# Tuning a minibinder against ribosomal protein uL23

The target is bacterial large ribosomal subunit protein uL23: MEARDVLKRPVITEKSSAAMAEDKYTFDVDTRANKTQVKIAVEEIFDVKVDNVNIINYKPKKKRMGRYQGYTNKKRVAIVKLKEGSIDLFN

The starting binder is a three-helix design of 63 residues: SLKRELAREFRAHFLEELRGYASRAEVRRMKAFHEDLARKTSKPGIRRDYLALVEWEQQFLNQ

The predicted pose of the binder on its target:
């Protein structure tokens, strides 16, 4: 799995955006990605050193969206703690 | 470059998420939160990220 296929999008909430000041970055990642693949992808793409990665798996939930009913998609979220450097997510 | 391509995709995803917000008041609150974070951080790369979020939250509010 190539590095560009691992990271899908940053997760931006009040909690996750505040954590960036503590060198923690939260991403939606490929549901097949493991900690090692995330670490390698982040280090390779952003030229940083990763301390550790925590993986959180979110289960699909039944959800109503206006007229539509369905399930939220499965989500795998990685919280990446940097050892050195910072990530410029949008530039 | 790969980094720049991802940055563009990340921005597009964030804008999509803002359109999903229920109210303009929620976007204003998030913008104020990110502005405060930008003022408090001493790390330039992180400040740049916060300011980018503020910019796009403001662009949403200008519509």
């Amino acid at each position: 799995m190539e590095a560009r296929d691992v990271l899908k999008r940053p997760v931006i909430t009040e909690k996750s955006s505040a954590a960036m000041a503590e060198d923690k970055y939260t991403f939606d990642v490929d549901t097949r990605a493991n900690k090692t693949q995330v670490k390698i992808a982040v280090e390779e793409i952003f030229d940083v050193k990763v301390d550790n990665v925590n993986i959180i798996n979110y289960k699909p939930k039944k959800k109503r969206m206006g007229r539509y009913q369905g399930y939220t998609n499965k989500k795998r979220v990685a919280i990446v703690k940097l050892k050195e450097g910072s990530i410029d997510l949008f530039n | 470059s790969l980094k720049r391509e991802l940055a563009r995709e990340f921005r597009a995803h964030f804008l999509e998420e803002l359109r999903g917000y229920a109210s303009r008041a929620e976007v204003r609150r998030m913008k104020a939160f990110h502005e405060d974070l930008a003022r408090k951080t001493s790390k330039p790369g992180i400040r740049r990220d916060y300011l980018a979020l503020v910019e796009w939250e403001q662009q949403f509010l200008n519509q």

The site on the target combines hydrophobic side chains, including Pro10, Ile12, Met20, Ile45, Leu89 and Phe90, with polar Ser17 and charged Arg4, Glu14, Asp23 and Asp88. The binder's first helix runs past target Arg4, Ile45 and Pro10, its second lies against Glu14 to Ala18, and its third meets Met20 and the target's C-terminal loop, which ends at Asn91.

All structures and effects described here come from computation, not from experiment. Each trial mutates the running best, initially the starting design, and only improvements are carried forward.

## Trial 1: F10E

F10E is predicted to hurt binding. In the binder's first helix, Phe10 nestles among target Arg9, Pro10, Phe27, Leu89 and Phe90. Glutamate keeps only Pro10 and Phe90, and binder Ala7 loses target Asn91. A carboxylate is probably costly to strip of water in such a hydrophobic spot.

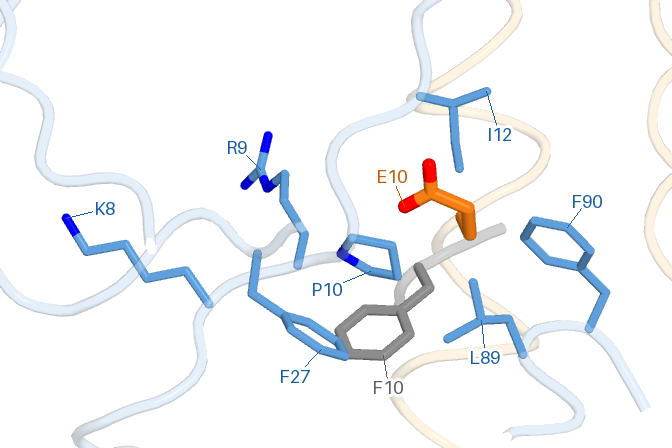
F10E beside target Pro10, Phe27 and Phe90, with the old side chain gray, the new one orange and target residues blue. The close-ups each come from a single predicted structure, whose polar contacts are dashed; some don't hold up in repeat predictions, and the text doesn't count them.

## Trial 2: F10M

Following F10M, the target is expected to be bound worse than by the running best. Methionine retains target Pro10, Leu89 and Phe90 but misses Arg9 and Phe27, while binder Ala7 loses its hold on the C-terminal loop. Hydrophobicity alone seems insufficient: both replacements suggest that the broad, flat ring matters.

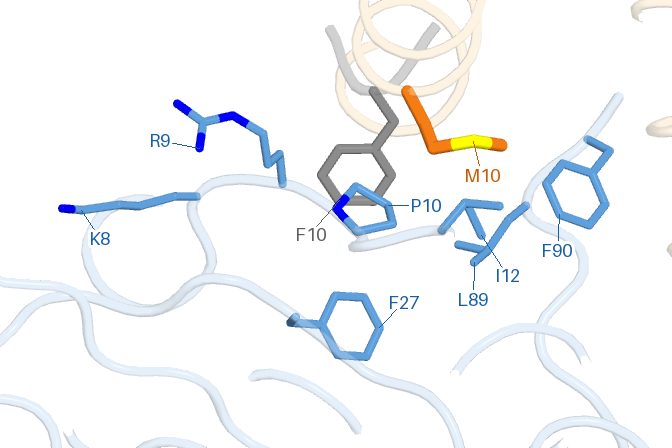
F10M among target Arg9, Pro10, Phe27, Leu89 and Phe90.

## Trial 3: H13L and D49H

With H13L and D49H, the modelled grip is no tighter or looser than before. In the first helix, Leu13 still rests on target Arg9 and adds a hydrogen bond to it from its own backbone. In the third, His49 removes a negative charge near target Asp88 and reaches Phe90, but gives up the hydrogen bond to the Leu89 backbone. Gains and losses may cancel, and neither mutation is kept.

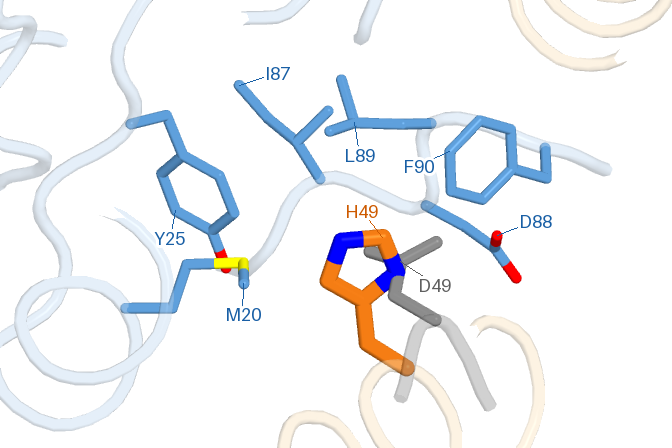
D49H beside target Met20, Asp88, Leu89 and Phe90.

## Trial 4: H34Y

Carrying H34Y, the binder is predicted to engage the target less readily. His34, in the second helix, hydrogen bonds to target Ser17, whereas tyrosine merely leans against it. Binder contacts with target Ala18, Met20 and Ala21 also thin out, suggesting that the longer ring disturbs the surrounding fit.

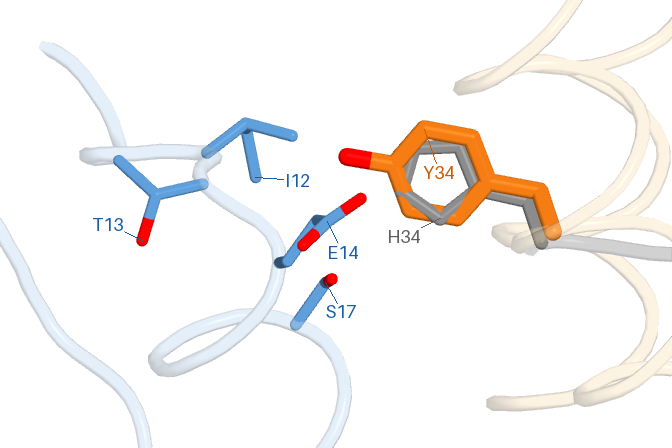
H34Y near target Ile12, Glu14 and Ser17.

## Trial 5: K3R

K3R seems to help predicted binding, and the variant becomes the running best. Near the start of the first helix, Lys3 lies against target Phe46; arginine instead hydrogen bonds to the backbone of target Asn91. Its longer reach and extra donors may secure the end of the target chain, although binder Asp49 and Ala52 each lose some packing.

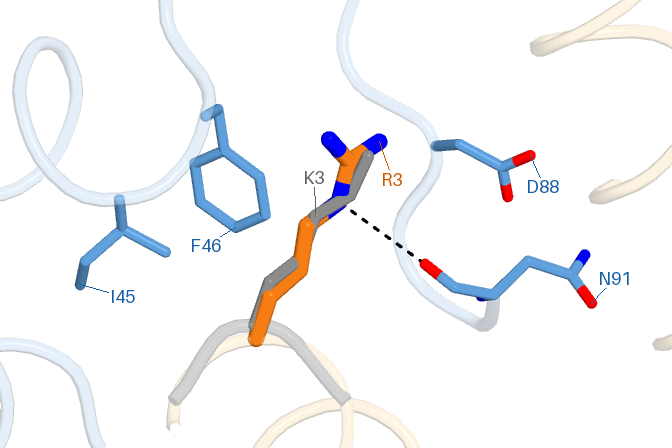
K3R near target Phe46 and Asn91.

## Trial 6: W56I

After W56I, the target is expected to be bound better than by the running best, so this mutation is kept too. Trp56, in the third helix, rests on target Phe90, while isoleucine makes no lasting contact here. The gain appears elsewhere: binder Arg11 now lies against Phe90 and hydrogen bonds to its backbone and to target Asn91. Removing the bulky indole plausibly lets that loop settle against the first helix.

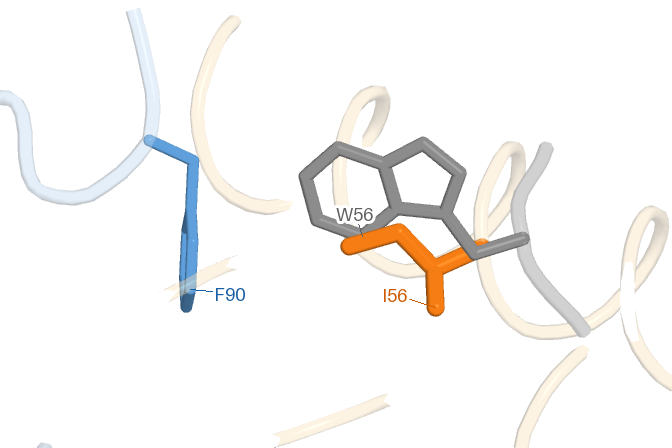
W56I beside target Phe90.

## Trial 7: L2W

The L2W variant's computed grip is looser than before. At the binder's N-terminus, Leu2 contacts target Arg4, but tryptophan finds no stable partner. Binder Glu5 loses its salt bridge to Arg4, and binder Leu6 shifts from target Ile45 to Arg4 and Phe46. The large ring apparently unsettles this edge of the interface.

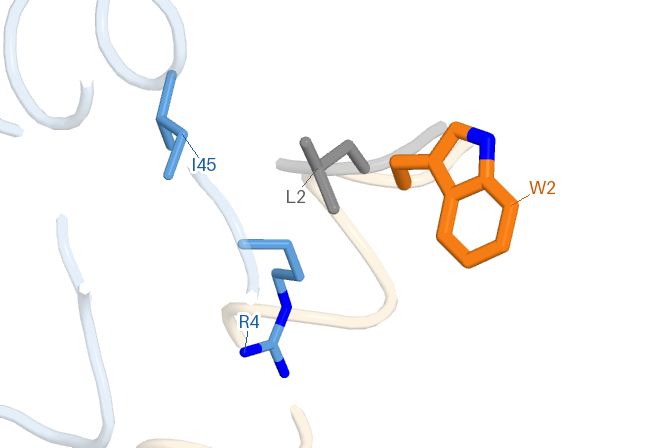
L2W near target Arg4 and Ile45.

## Trial 8: D49T

With D49T, the binder is predicted to bind as before. In the running best, Asp49 hydrogen bonds to the backbones of target Leu89 and Phe90 but sits near the like-charged Asp88. Threonine sheds both the repulsion and those bonds while still touching target Met20, Leu89 and Phe90. The exchange looks even and is not adopted.

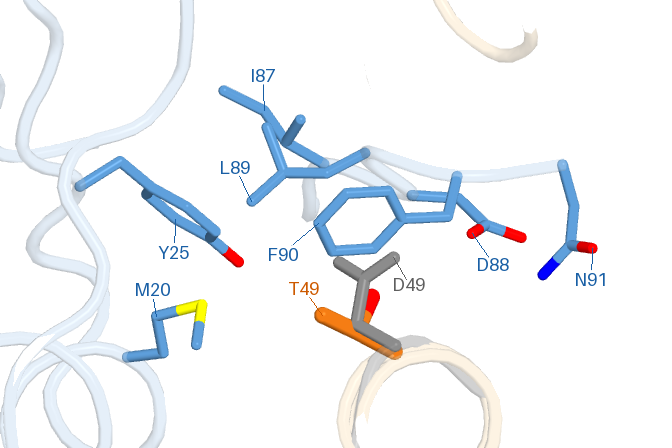
D49T beside target Met20, Asp88, Leu89 and Phe90.

## Trial 9: L6M and D49F

Together, L6M and D49F appear to hurt modelled binding. In the first helix, Met6 meets target Ile45 just as leucine does. Phe49 keeps hydrophobic contacts but cannot hydrogen bond to the target loop, and binder Arg11 and Arg48 lose their bonds to target Asn91. Crowding of that loop is a plausible cause, though neither mutation is tested alone.

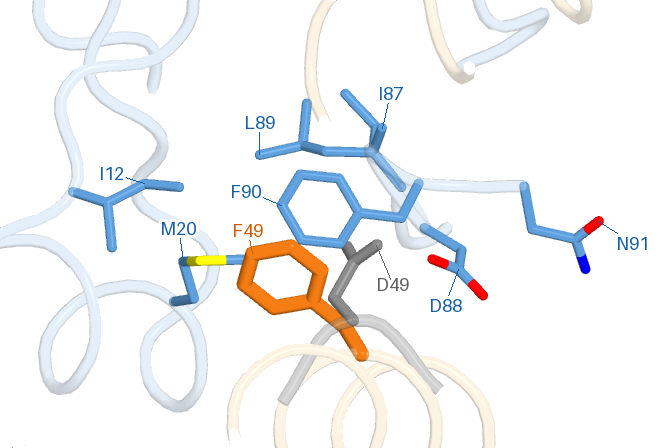
D49F among target Met20, Leu89, Phe90 and Asn91.

## Trial 10: I46A and D49T

Following I46A and D49T, the target is predicted to be bound better than by the running best, and both are carried forward. Early in the third helix, Ile46 presses on target Met20 and Ala21, whereas alanine only grazes the surface. Thr49 now hydrogen bonds to the backbones of target Ile87 and Leu89, and the backbone of binder Gly45 bonds to target Ser86.

D49T alone makes little difference on the same background, so I46A contributes, either by itself or in partnership. The smaller side chain may let the helix approach the loop closely enough for threonine's hydroxyl to find its partners.

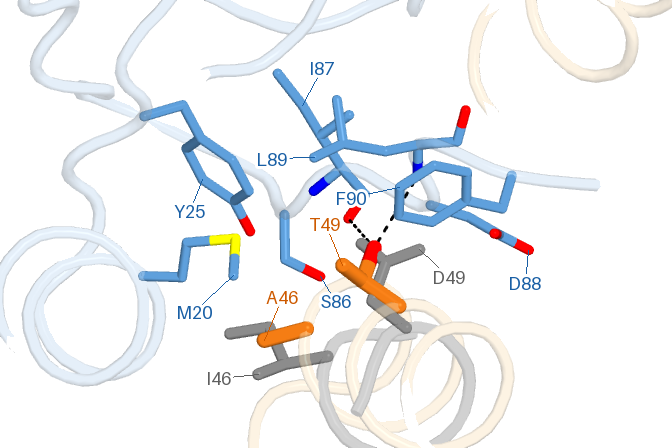
I46A and D49T near target Met20, Ser86, Ile87 and Leu89.

## Trial 11: R48K

The R48K variant's predicted grip is essentially unchanged. Arg48, in the third helix, forms a salt bridge with target Asp88; lysine stays in contact without the bridge. The ion pair seems to add little, perhaps because water competes for both charges. Arg48 stays.

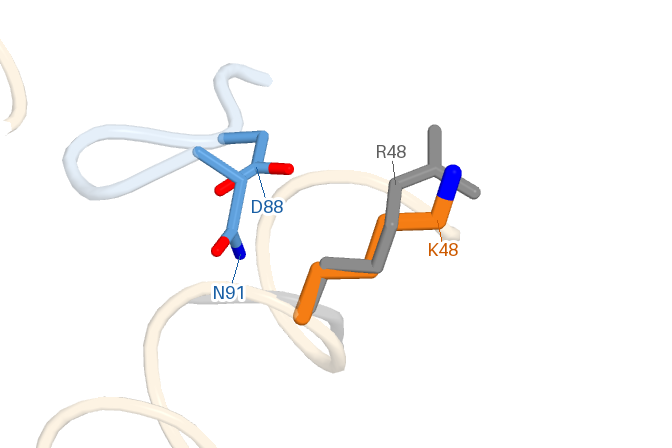
R48K beside target Asp88 and Asn91.

## Trial 12: E5W and H34T

Given E5W and H34T, the binder is expected to bind less readily. Glu5's salt bridge to target Arg4 and His34's hydrogen bond to target Ser17 both disappear, and neither replacement makes a lasting contact. Giving up polar partners for nothing in return probably explains the decline, but the blame cannot be divided between the mutations.

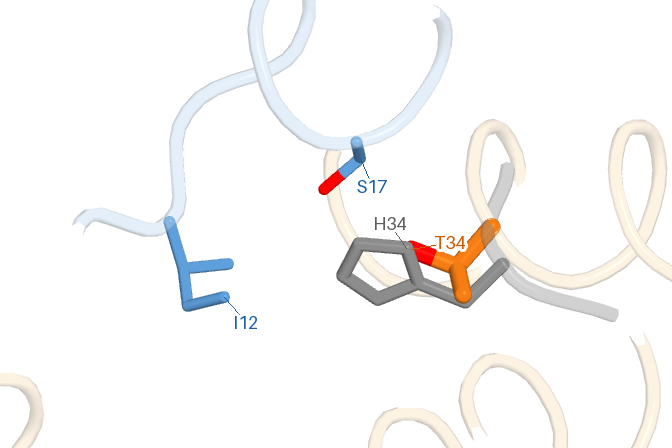
H34T near target Ile12 and Ser17.

## Trial 13: R48H

R48H seems not to matter for computed binding, and the running best stands. Like lysine, histidine touches target Asp88 without a salt bridge. Since histidine is mostly uncharged at neutral pH, this strengthens the inference that binder position 48 does not need a positive charge.

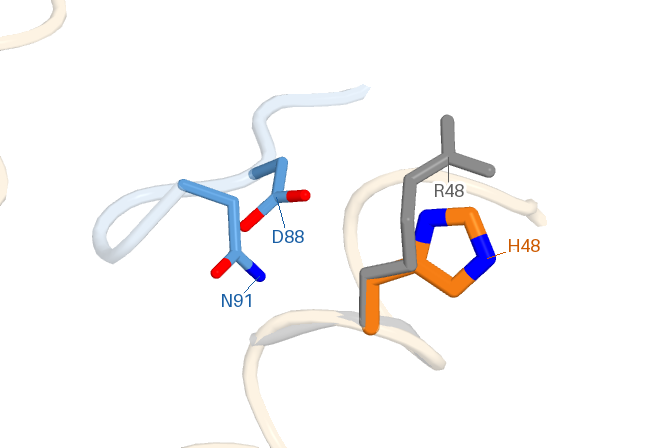
R48H beside target Asp88 and Asn91.

## Trial 14: R3K

After R3K, the target is predicted to be bound as well as by the running best. Arg3 by now only brushes target Asn91 and its neighbors, and the restored lysine returns to target Phe46. Arginine is retained, but its earlier advantage seems to depend on surroundings that later mutations have altered.

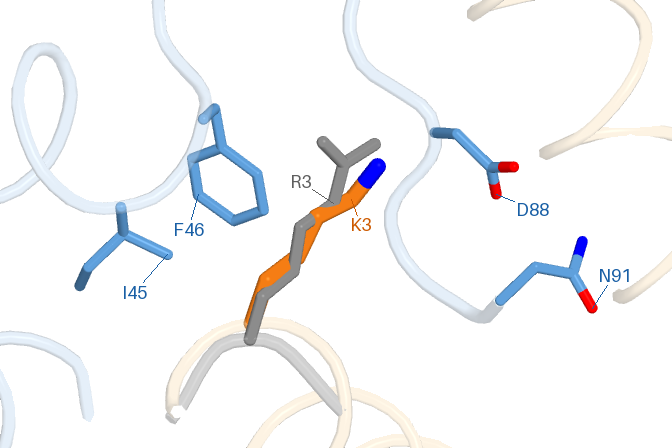
R3K near target Ile45, Phe46 and Asn91.

## Trial 15: T49F and L53F

With T49F and L53F, the modelled grip loosens. Phe49 touches only target Met20, forfeiting threonine's hydrogen bonds to the loop. One helical turn along, Phe53 adds target Ser17 and Met20 to leucine's contacts with Ile12 and Phe90, yet binder Arg11 loses its hold on Phe90. The rings may displace the loop. Both variants containing Phe49 fare worse, although each carries a second mutation.

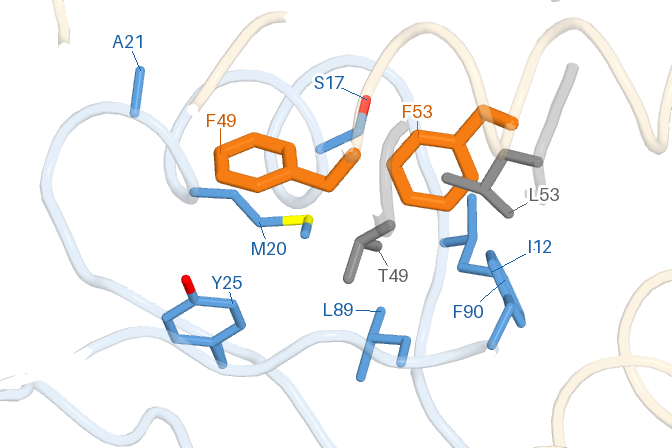
T49F and L53F among target Ile12, Ser17, Met20 and Phe90.

## Trial 16: E9D

Carrying E9D, the binder is expected to bind as before. Neither glutamate nor aspartate at this first-helix position steadily touches the target, so shortening the side chain while preserving its charge presumably leaves the interface alone. Glu9 remains.

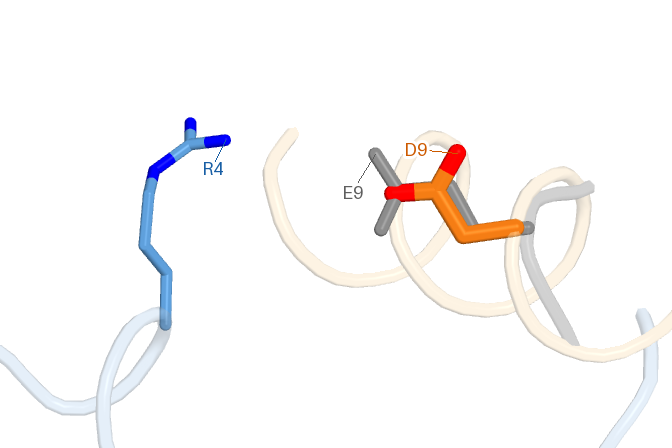
E9D shown with target Arg4.

## Trial 17: H34L

H34L appears to make little difference to predicted binding and is not kept. Leucine loses the hydrogen bond to target Ser17 and only skims that residue, while binder Ala46 gains contact with target Met20. The bond therefore looks dispensable, and tyrosine's poorer result more likely reflects its bulk or shape.

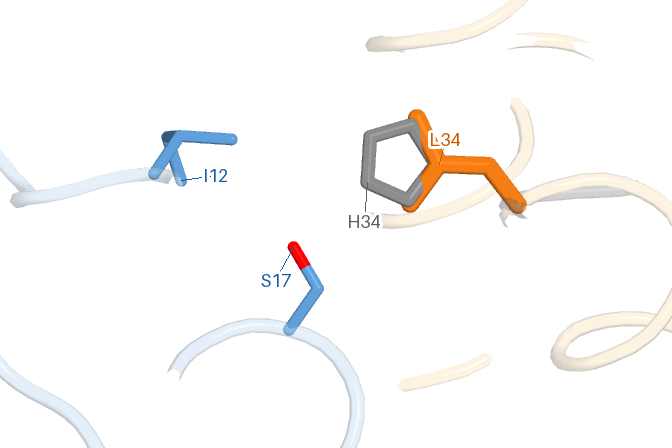
H34L near target Ile12 and Ser17.

## Trial 18: G45A and A46V

Following G45A and A46V, computed binding is on a par with the running best. Ala45 trades glycine's backbone hydrogen bond to target Ser86 for packing against Ser86 and Asp88, and Val46 reaches target Met20. The added packing may offset the lost bond, and neither mutation is adopted.

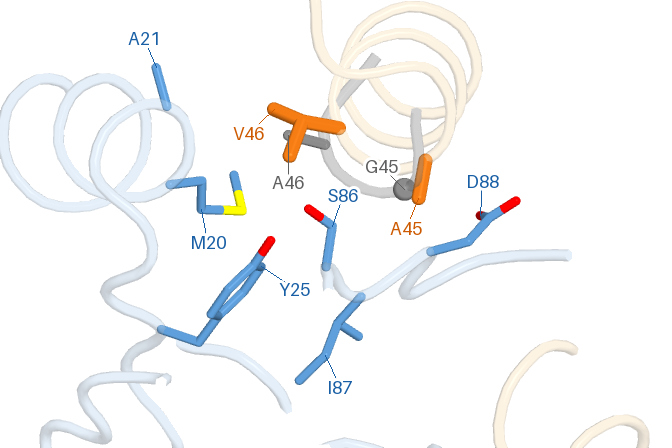
G45A and A46V near target Met20, Ser86 and Asp88.

## The overall best design

The best design comes from trial 10 and carries K3R, I46A, D49T and W56I. Its predicted binding is far better than that of the starting design, and its interface is modelled with confidence. In this structure, Ile56 does rest against target Phe90.

Its sequence is: SLRRELAREFRAHFLEELRGYASRAEVRRMKAFHEDLARKTSKPGARRTYLALVEIEQQFLNQ

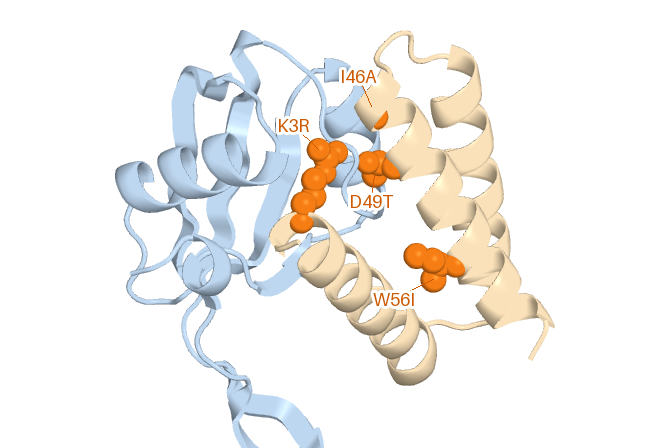
The final complex, with the target pale blue, the binder pale orange and the side chains changed by K3R, I46A, D49T and W56I as orange spheres.

## What this target wants from a binder

The predictions favor a hydrophobic center, with binder Phe10 against target Pro10 and Phe90, supported by binder Phe14 and Leu53 on target Ile12. Position 10 prefers its aromatic ring to either a charge or a flexible hydrophobic chain. Binder Tyr50 also bonds to the backbones of target Ser17 and Ala21, though its importance is untested.

They also favor room and hydrogen-bond partners for the target's C-terminal loop. On the binder, that means small Ala46 paired with neutral, polar Thr49, and isoleucine in preference to tryptophan at 56, with Arg11 reaching target Phe90 and Asn91. At the edge, they favor keeping binder Leu2 and Glu5 beside target Arg4.

Binder positions 9 and 48 tolerate the replacements tried, position 34 accepts histidine or leucine, and position 3 ultimately accepts arginine or lysine. The main thing to avoid is added aromatic bulk: it weakens predicted binding at positions 2 and 34, and features in poorer double mutants at 5, 49 and 53.